Designing a minibinder for an HflD homolog

An arginine beside a small hydrophobic patch marks the site studied here. The target is the high frequency lysogenization protein HflD homolog from Xanthomonadaceae, and the binder is a helical miniprotein of 65 residues. All structures are computed, and every change in binding reflects a prediction model's assessment of the interface, with nothing measured.

Target sequence: MPRRRDHCRHRRAARSAARQRRRARRPGRVGGPSGNRDSLHHRQRPRVPMIERVIALAALSQSLKLVQQLATVGQTEQHPESVLFDSLFRFDADDAETIYGGGEAIGRGLDRGLRELLAMLGHGPKDPAVGRMGMTLLALERNFVRHPTAGERIQQTLRDIDRQRQHLGAMHPTVINRLGDLYAEQVGPLGQRVLVQGNPVYLGQPPIVAEVRALLLAGLRAAVLWRQVGGSRLDFVLRRRTMIENAQRLLSPLD

Starting binder: MEEFKDRLADLLIKYLKEGPPIIQEILDYFDEVMQRDLTEDEKERVREYRRLYLELAAEMEEAAQ

Modelled complex:
């Protein structure tokens, strides 16, 4: 498909979801996308474009780290997980801080993901399994956004699940099972399976498999956001230092 | 702009694996892209990536000594 002036037009269902998100969100910054005017103090949030990409990558990395914890230990920490599951139901938000903030500092809710991102960038022990899962999930994301109907079906199903979530609670096994089924039915067929390695005792238990799949769906959400805010493989080669600085700043509490 | 970013990423990966022989291929690609029918915003973005790449290349050349 042609790439000039049609960068967001050649994807059907993903374009509908992405267009809706792009039209609903402020153009990257309050008062417009011209962040080069932040030195003129024209916006309440002239955000560095990299901060949005870093938050999205942190959310992706956190989803995969929690998957690994489930696969090897049989459980994971509820608060970091709830941040990711809640993001799936913020249908009208299009900026990373609203999607993942939830009334707390980003570094508190996404600390696991930020630390894993830093490790991948050379500031900590690397986890090759998380990296491999991430590459596979990013390939699935590309197929997802190109798919004519998967995005629309996922969004409709998430709205149905949200009604049930409001009655049962966000972490209810029924809600998690439905999120896992949604991933298996609508994302899994789009490409190569994300290989989750771990203890067969845990990975043979249906509730754990459902929770893994639900976390992978949240990871897909983060990957979609990452692309929407301009993220690309170039960031890992050409903008490494800036990503490290933003991740470190998000982990360091302000005031 | 997605096609440009993907092609540049592939070239950068090649450069990281094969080193200096790829430098001219990347610079030629930047020149080719700048000849396309781009908006002024797109041209500015390509120039920024070129500058970032030249900084990387200079750093890698220095580290190799």
């Amino acid at each position: 498909m042609p790439r000039r002036r049609d960068h967001c037009r050649h994807r059907r269902a993903a374009r509908s979801a992405a267009r809706q998100r792009r039209r609903a969100r402020r153009p990257g910054r309050v008062g417009g996308p011209s962040g080069n005017r932040d030195s003129l103090h024209h916006r309440q949030r002239p955000r560095v474009p990299m901060i949005e990409r870093v938050i999205a990558l942190a959310a992706l990395s956190q989803s995969l780290k929690l998957v690994q914890q489930l696969a090897t230990v049989g459980q994971t920490e509820q608060h970091p997980e709830s941040v990711l599951f809640d993001s799936l139901f913020r249908f009208d938000a299009d900026d990373a801080e609203t999607i993942y903030g939830g009334g707390e500092a980003i570094g508190r809710g996404l600390d696991r993901g930020l630390r894993e991102l830093l490790a991948m960038l050379g500031h900590g022990p690397k986890d090759p399994a998380v990296g491999r899962m991430g590459m596979t999930l990013l390939a699935l994301e590309r197929n997802f956004v190109r798919h004519p109907t998967a995005g629309e079906r996922i969004q409709q199903t998430l709205r149905d699940i949200d009604r049930q979530r409001q009655h049962l609670g966000a972490m209810h096994p029924t809600v998690i099972n439905r999120l896992g089924d949604l991933y298996a039915e609508q994302v899994g067929p789009l490409g190569q399976r994300v290989l989750v390695q771990g203890n067969p005792v845990y990975l043979g238990q249906p509730p754990i498999v459902a929770e893994v799949r639900a976390l992978l769906l949240a990871g897909l959400r983060a990957a979609v956001l990452w692309r929407q805010v301009g993220g690309s493989r170039l960031d890992f080669v050409l903008r490494r230092r800036t990503m490290i600085e933003n991740a470190q700043r998000l982990l360091s509490p302000l005031d | 702009m997605e096609e440009f970013k993907d092609r540049l990423a592939d070239l950068l990966i090649k450069y990281l694996k094969e080193g200096p022989p790829i430098i001219q291929e990347i610079l030629d690609y930047f020149d080719e892209v700048m000849q396309r029918d781009l908006t002024e915003d797109e041209k500015e973005r390509v120039r920024e990536y070129r500058r970032l790449y030249l900084e990387l290349a200079a750093e890698m050349e220095e580290a190799a000594q």

That arginine is the target's Arg233, and the patch comprises Leu234, Val237 and Leu238. On the binder's first helix, Asp6 and Asp10 form salt bridges with Arg233, while Lys5, Leu8, Ala9, Leu12 and Leu16 lie against the patch. Tyr49, Leu52 and Leu56 join them from the third helix. Each variant is built on and compared with the baseline, the best design so far.

What do E3K and D37N do, given that neither the binder's Glu3, in the first helix, nor its Asp37, in a loop, steadily touches the target? The variant ranks about the same, and the baseline stays. Neither new residue finds a lasting partner, which probably explains why the charge changes matter little.

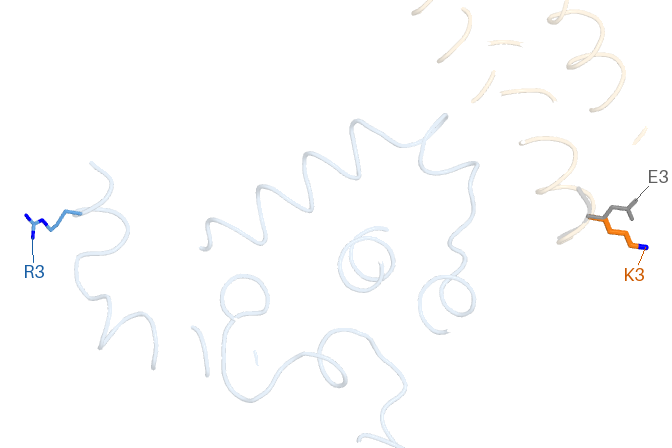
E3K is shown with target Arg3, with the old side chain in gray, the new one in orange and the target residue in blue. Each close-up shows one of several predicted models, with close polar atoms joined by dashes; the discussion ignores those that don't recur across predictions.

Does it matter if D41E lengthens an acidic side chain in the third helix that has no stable target contact? Predicted affinity is essentially unchanged, so the mutation is not kept. The pose shifts, but Glu41 also stays free of the target.

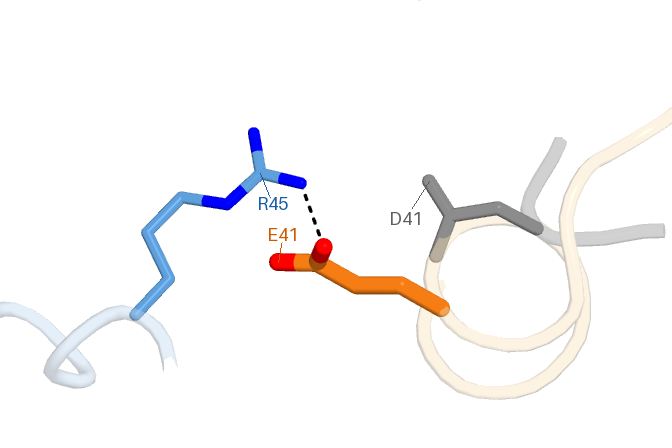
D41E is shown with target Arg45.

How about E2Q with E3W, replacing two first-helix glutamates that make no lasting contact? This variant ranks far worse and is dropped. The model cannot place it reliably on the target, a result the original contacts do not explain.

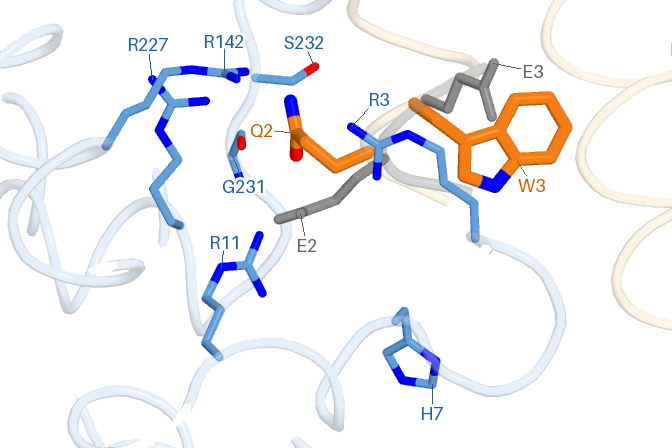
E2Q and E3W are laid onto the baseline pose, with target residues including Arg142, Arg227 and Ser232.

What happens when A9I and L16Y enlarge two first-helix residues, the alanine resting on target Arg233 and Leu234 and the leucine on Val237? The pair is expected to reduce affinity sharply and is discarded. No dependable pose emerges. Either larger side chain could crowd the interface.

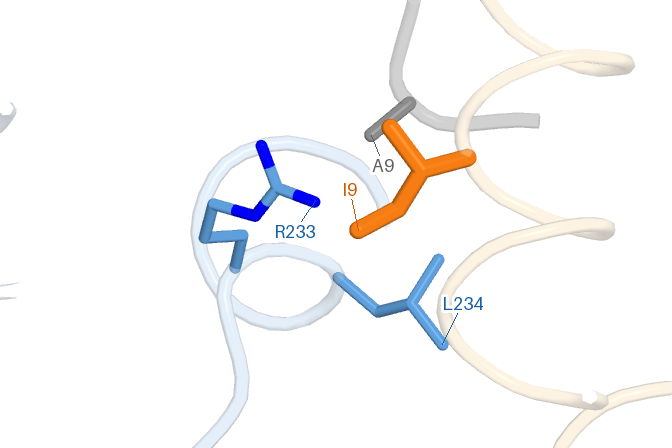
A9I is shown with target Arg233 and Leu234.

And if A9I, again replacing the alanine against Arg233 and Leu234, comes with D37H at the loop position that lacks a target partner? The result ranks far worse, leaving the baseline in place. Again the binder has no convincing placement. The shared isoleucine is the likely cause, since its branched side chain may not fit where a methyl group does, though it is never tested alone.

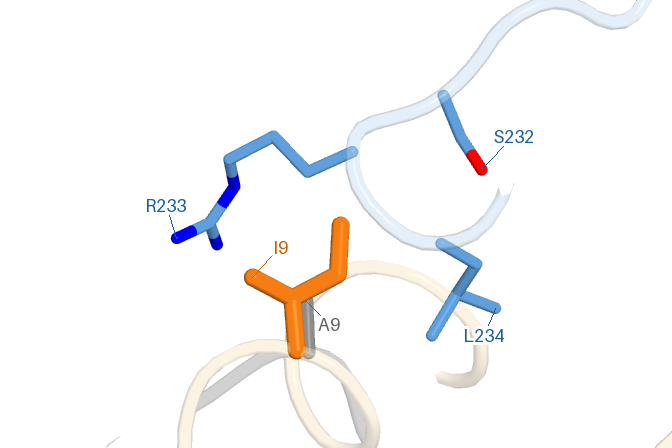
A9I is laid onto the baseline pose beside target Ser232, Arg233 and Leu234.

What follows from pairing E2D, at a position without steady contact, with L52N, which replaces a third-helix leucine lying against target Leu238 and Arg239? The variant is predicted to bind much more weakly and is set aside. Its pose is uncertain. A short, polar asparagine may cover Leu238 poorly, but both variants that alter the binder's Glu2 fare badly, so that mutation may contribute.

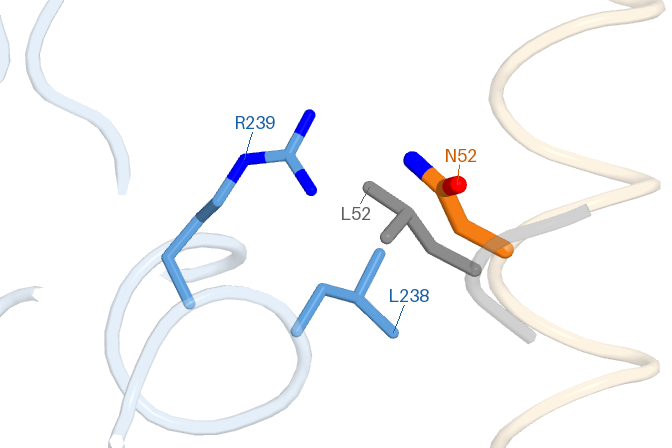
L52N is shown with target Leu238 and Arg239.

What if L52Q replaces that same leucine, while Y53F alters a neighbor that only grazes target Leu238? This variant ranks better and becomes the baseline. In a shifted pose, Gln52 rests on Leu238 without the Arg239 contact, Phe53 still only grazes Leu238, and the binder's Lys5 loses its hydrogen bond to the backbone of target Gly230. Glutamine's extra methylene may allow packing that asparagine cannot, but the gain could equally come from removing the tyrosine hydroxyl.

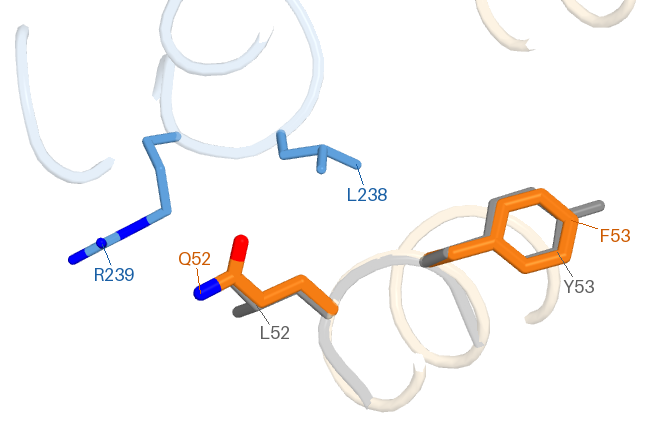
L52Q and Y53F are shown with target Leu238 and Arg239, with the old binder laid onto the new pose.

Does E44I, replacing a third-helix glutamate that has no regular target partner, make a difference? The ranking hardly moves, and the mutation is left behind. Ile44 makes no steady contact either. Elsewhere, the binder's Lys5 regains its bond to Gly230 and touches target Ser232, suggesting that these contacts count for little.

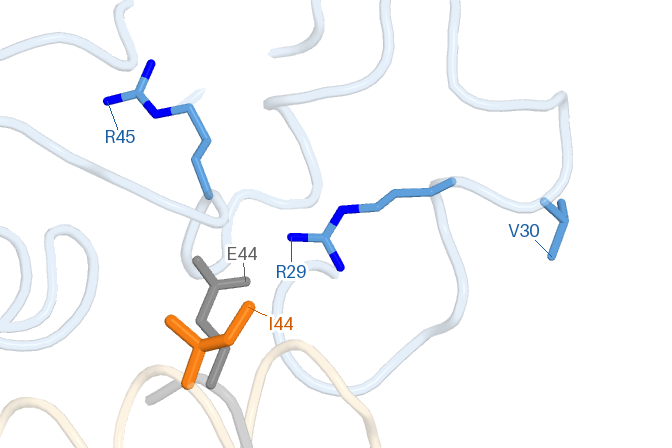
E44I is shown with target Arg29, Val30 and Arg45.

How does I13F fare, putting an aromatic ring on the first helix where isoleucine just brushes target Arg233? It is expected to enhance affinity and joins the baseline. Phe13 settles against target Val237. This mutation comes alone, so it earns the credit, probably because the ring covers more of the hydrophobic patch.

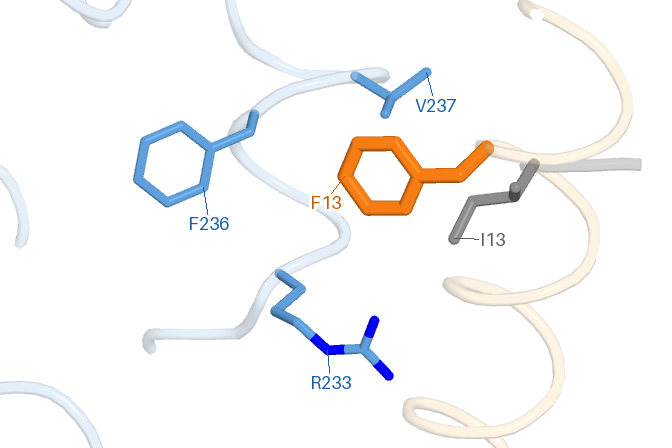
I13F is shown with target Arg233, Phe236 and Val237.

What about D6W with Y49V? In the baseline, the binder's Asp6 has a salt bridge with target Arg142 and a backbone hydrogen bond to Arg233, while Tyr49 lies against Leu234 and Leu238. Predicted binding is far weaker, and both mutations are rejected. No reliable pose remains. Tryptophan cannot pair charges with arginine, and valine has less reach than tyrosine, so either loss could be responsible.

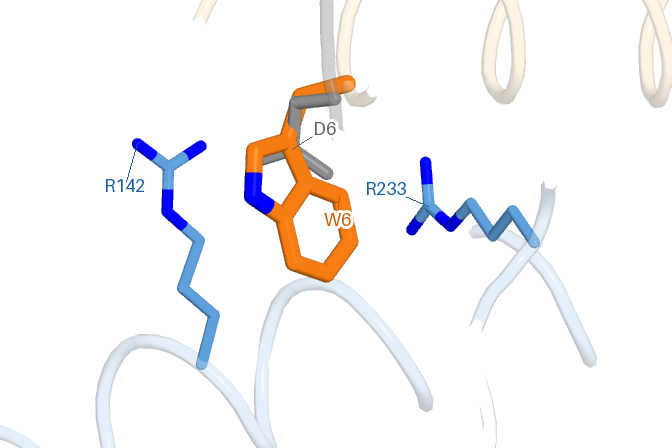
D6W is shown with target Arg142 and Arg233.

What comes of L12V and F13Y on the first helix, where the leucine touches target Val237 and Leu238 and the phenylalanine touches Val237? The variant ranks far worse, so the baseline holds. Val12 reaches only Val237. Tyr13 keeps its Val237 contact and adds a hydrogen bond to the Arg233 backbone, and the binder's Leu56 now meets Leu238. These additions apparently fail to offset the shorter side chain at position 12 or the cost of burying a hydroxyl.

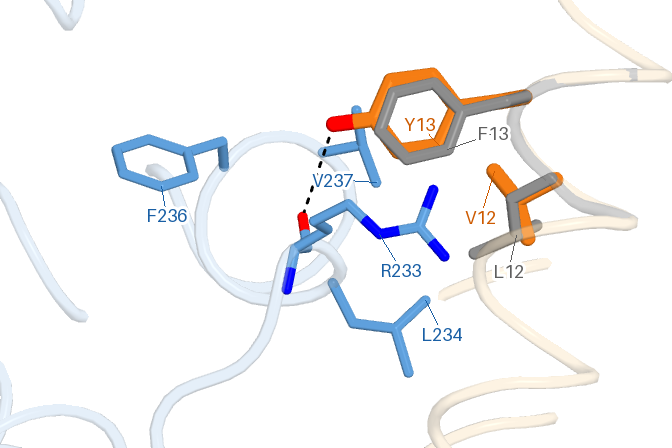
L12V and F13Y are shown with target Arg233, Leu234, Phe236 and Val237, with the old binder laid onto the new pose.

How does the interface respond to A9D and D10Q, which replace the alanine against target Arg233 and Leu234 and the aspartate paired with Arg233? Affinity is expected to fall steeply, and neither mutation is retained. The model finds no trustworthy pose. Moving the charge back one position probably sacrifices a salt bridge while pressing a carboxylate against a leucine.

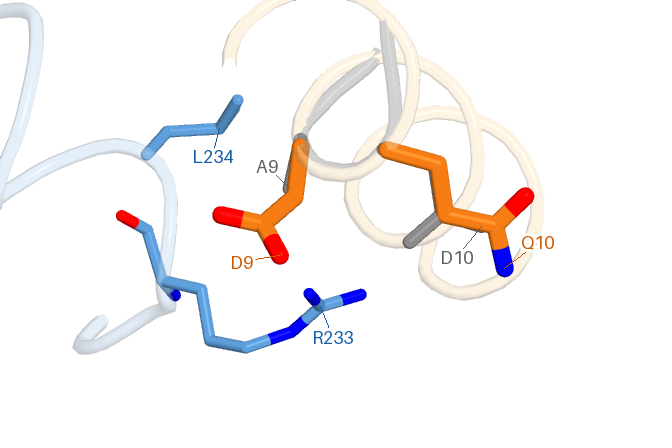
A9D and D10Q are laid onto the baseline pose beside target Arg233 and Leu234.

What is the effect of L56V and M60R on the third helix, where the leucine only skims target Val237 and Leu238 and the methionine has no steady contact? The variant is predicted to bind more tightly and becomes the baseline. The pose shifts, Val56 sits against Leu238, and the binder's Ala9 loses touch with Leu234. Arg60 has no lasting partner. The smaller valine may let the helix settle closer, though the two effects cannot be separated.

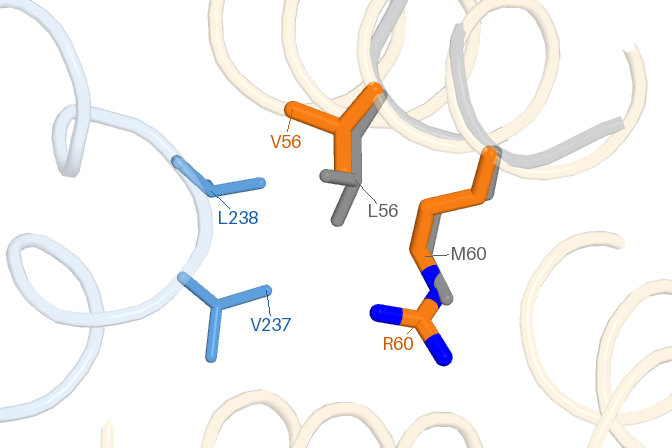
L56V and M60R are shown with target Val237 and Leu238, with the old binder laid onto the new pose.

What does L8W do to a first-helix position that rests on target Leu234? It ranks far worse and is not adopted. Trp8 touches both Leu234 and Leu238, but in a different pose, suggesting that its bulk displaces the binder from a better fit.

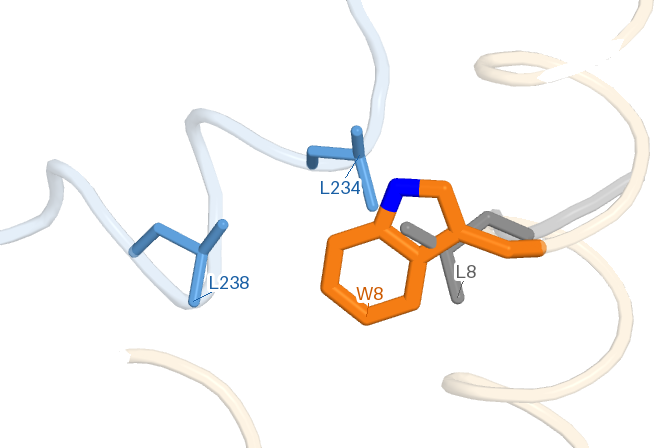
L8W is shown with target Leu234 and Leu238, with the old binder laid onto the new pose.

What if F30L alters a second-helix residue with no steady target contact, while V56L replaces the valine against target Leu238? The pair is expected to reduce affinity, and the baseline stands. The pose differs, Leu30 has no regular partner, and Leu56 again only skims Val237 and Leu238. This fits a preference for valine at position 56, although F30L could also disturb the binder's fold.

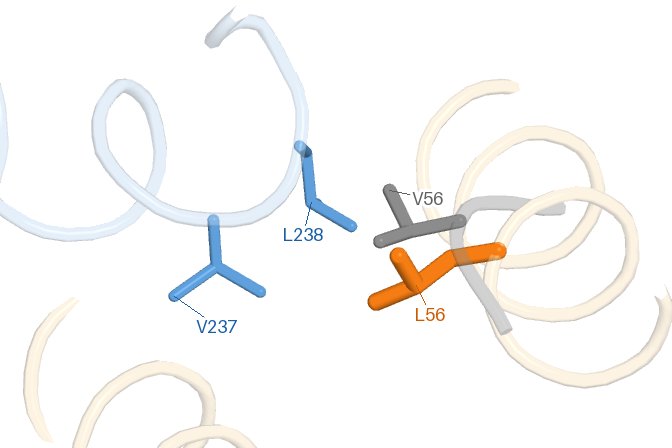
V56L is shown with target Val237 and Leu238.

The best design carries I13F, L52Q, Y53F, L56V and M60R, and ranks far better than the start. Its confidently predicted interface also includes a salt bridge between the binder's Glu59 and target Arg241.

Final binder: MEEFKDRLADLLFKYLKEGPPIIQEILDYFDEVMQRDLTEDEKERVREYRRQFLEVAAEREEAAQ

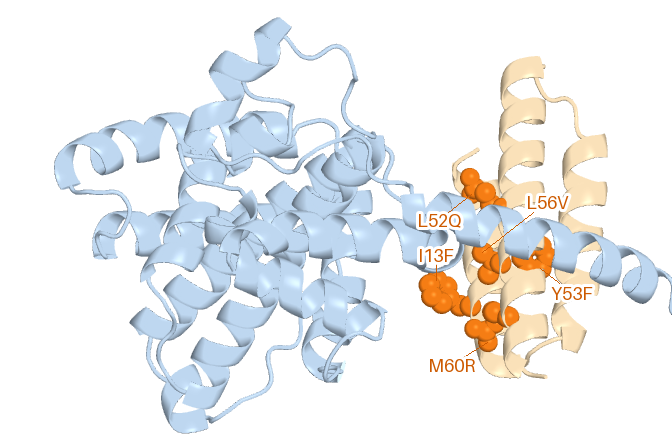
The final complex shows the target in pale blue and the binder in pale orange, with side chains that differ from the start as orange spheres.

The predictions favor a binder that covers the hydrophobic patch closely and offers acidic side chains to the surrounding arginines. The binder's Asp6 pairs with target Arg142 and Arg233, Asp10 with Arg233, and Glu59 with Arg241. Over the patch, the favored binder residues are a small alanine at 9, leucines at 8 and 12, phenylalanine at 13, tyrosine at 49, and glutamine at 52 and valine at 56 against target Leu238. The evidence is clearest at positions 8 and 13, where mutations are tested alone.

The predictions argue against tryptophan at binder position 8 and, less certainly because the mutations come in pairs, against bulk or charge at 9, shorter side chains at 12 and 49, asparagine at 52, and replacing Glu2, Asp6 or Asp10. Extra contacts alone do not ensure a better ranking, and side chains sized to fit the patch appear to matter more.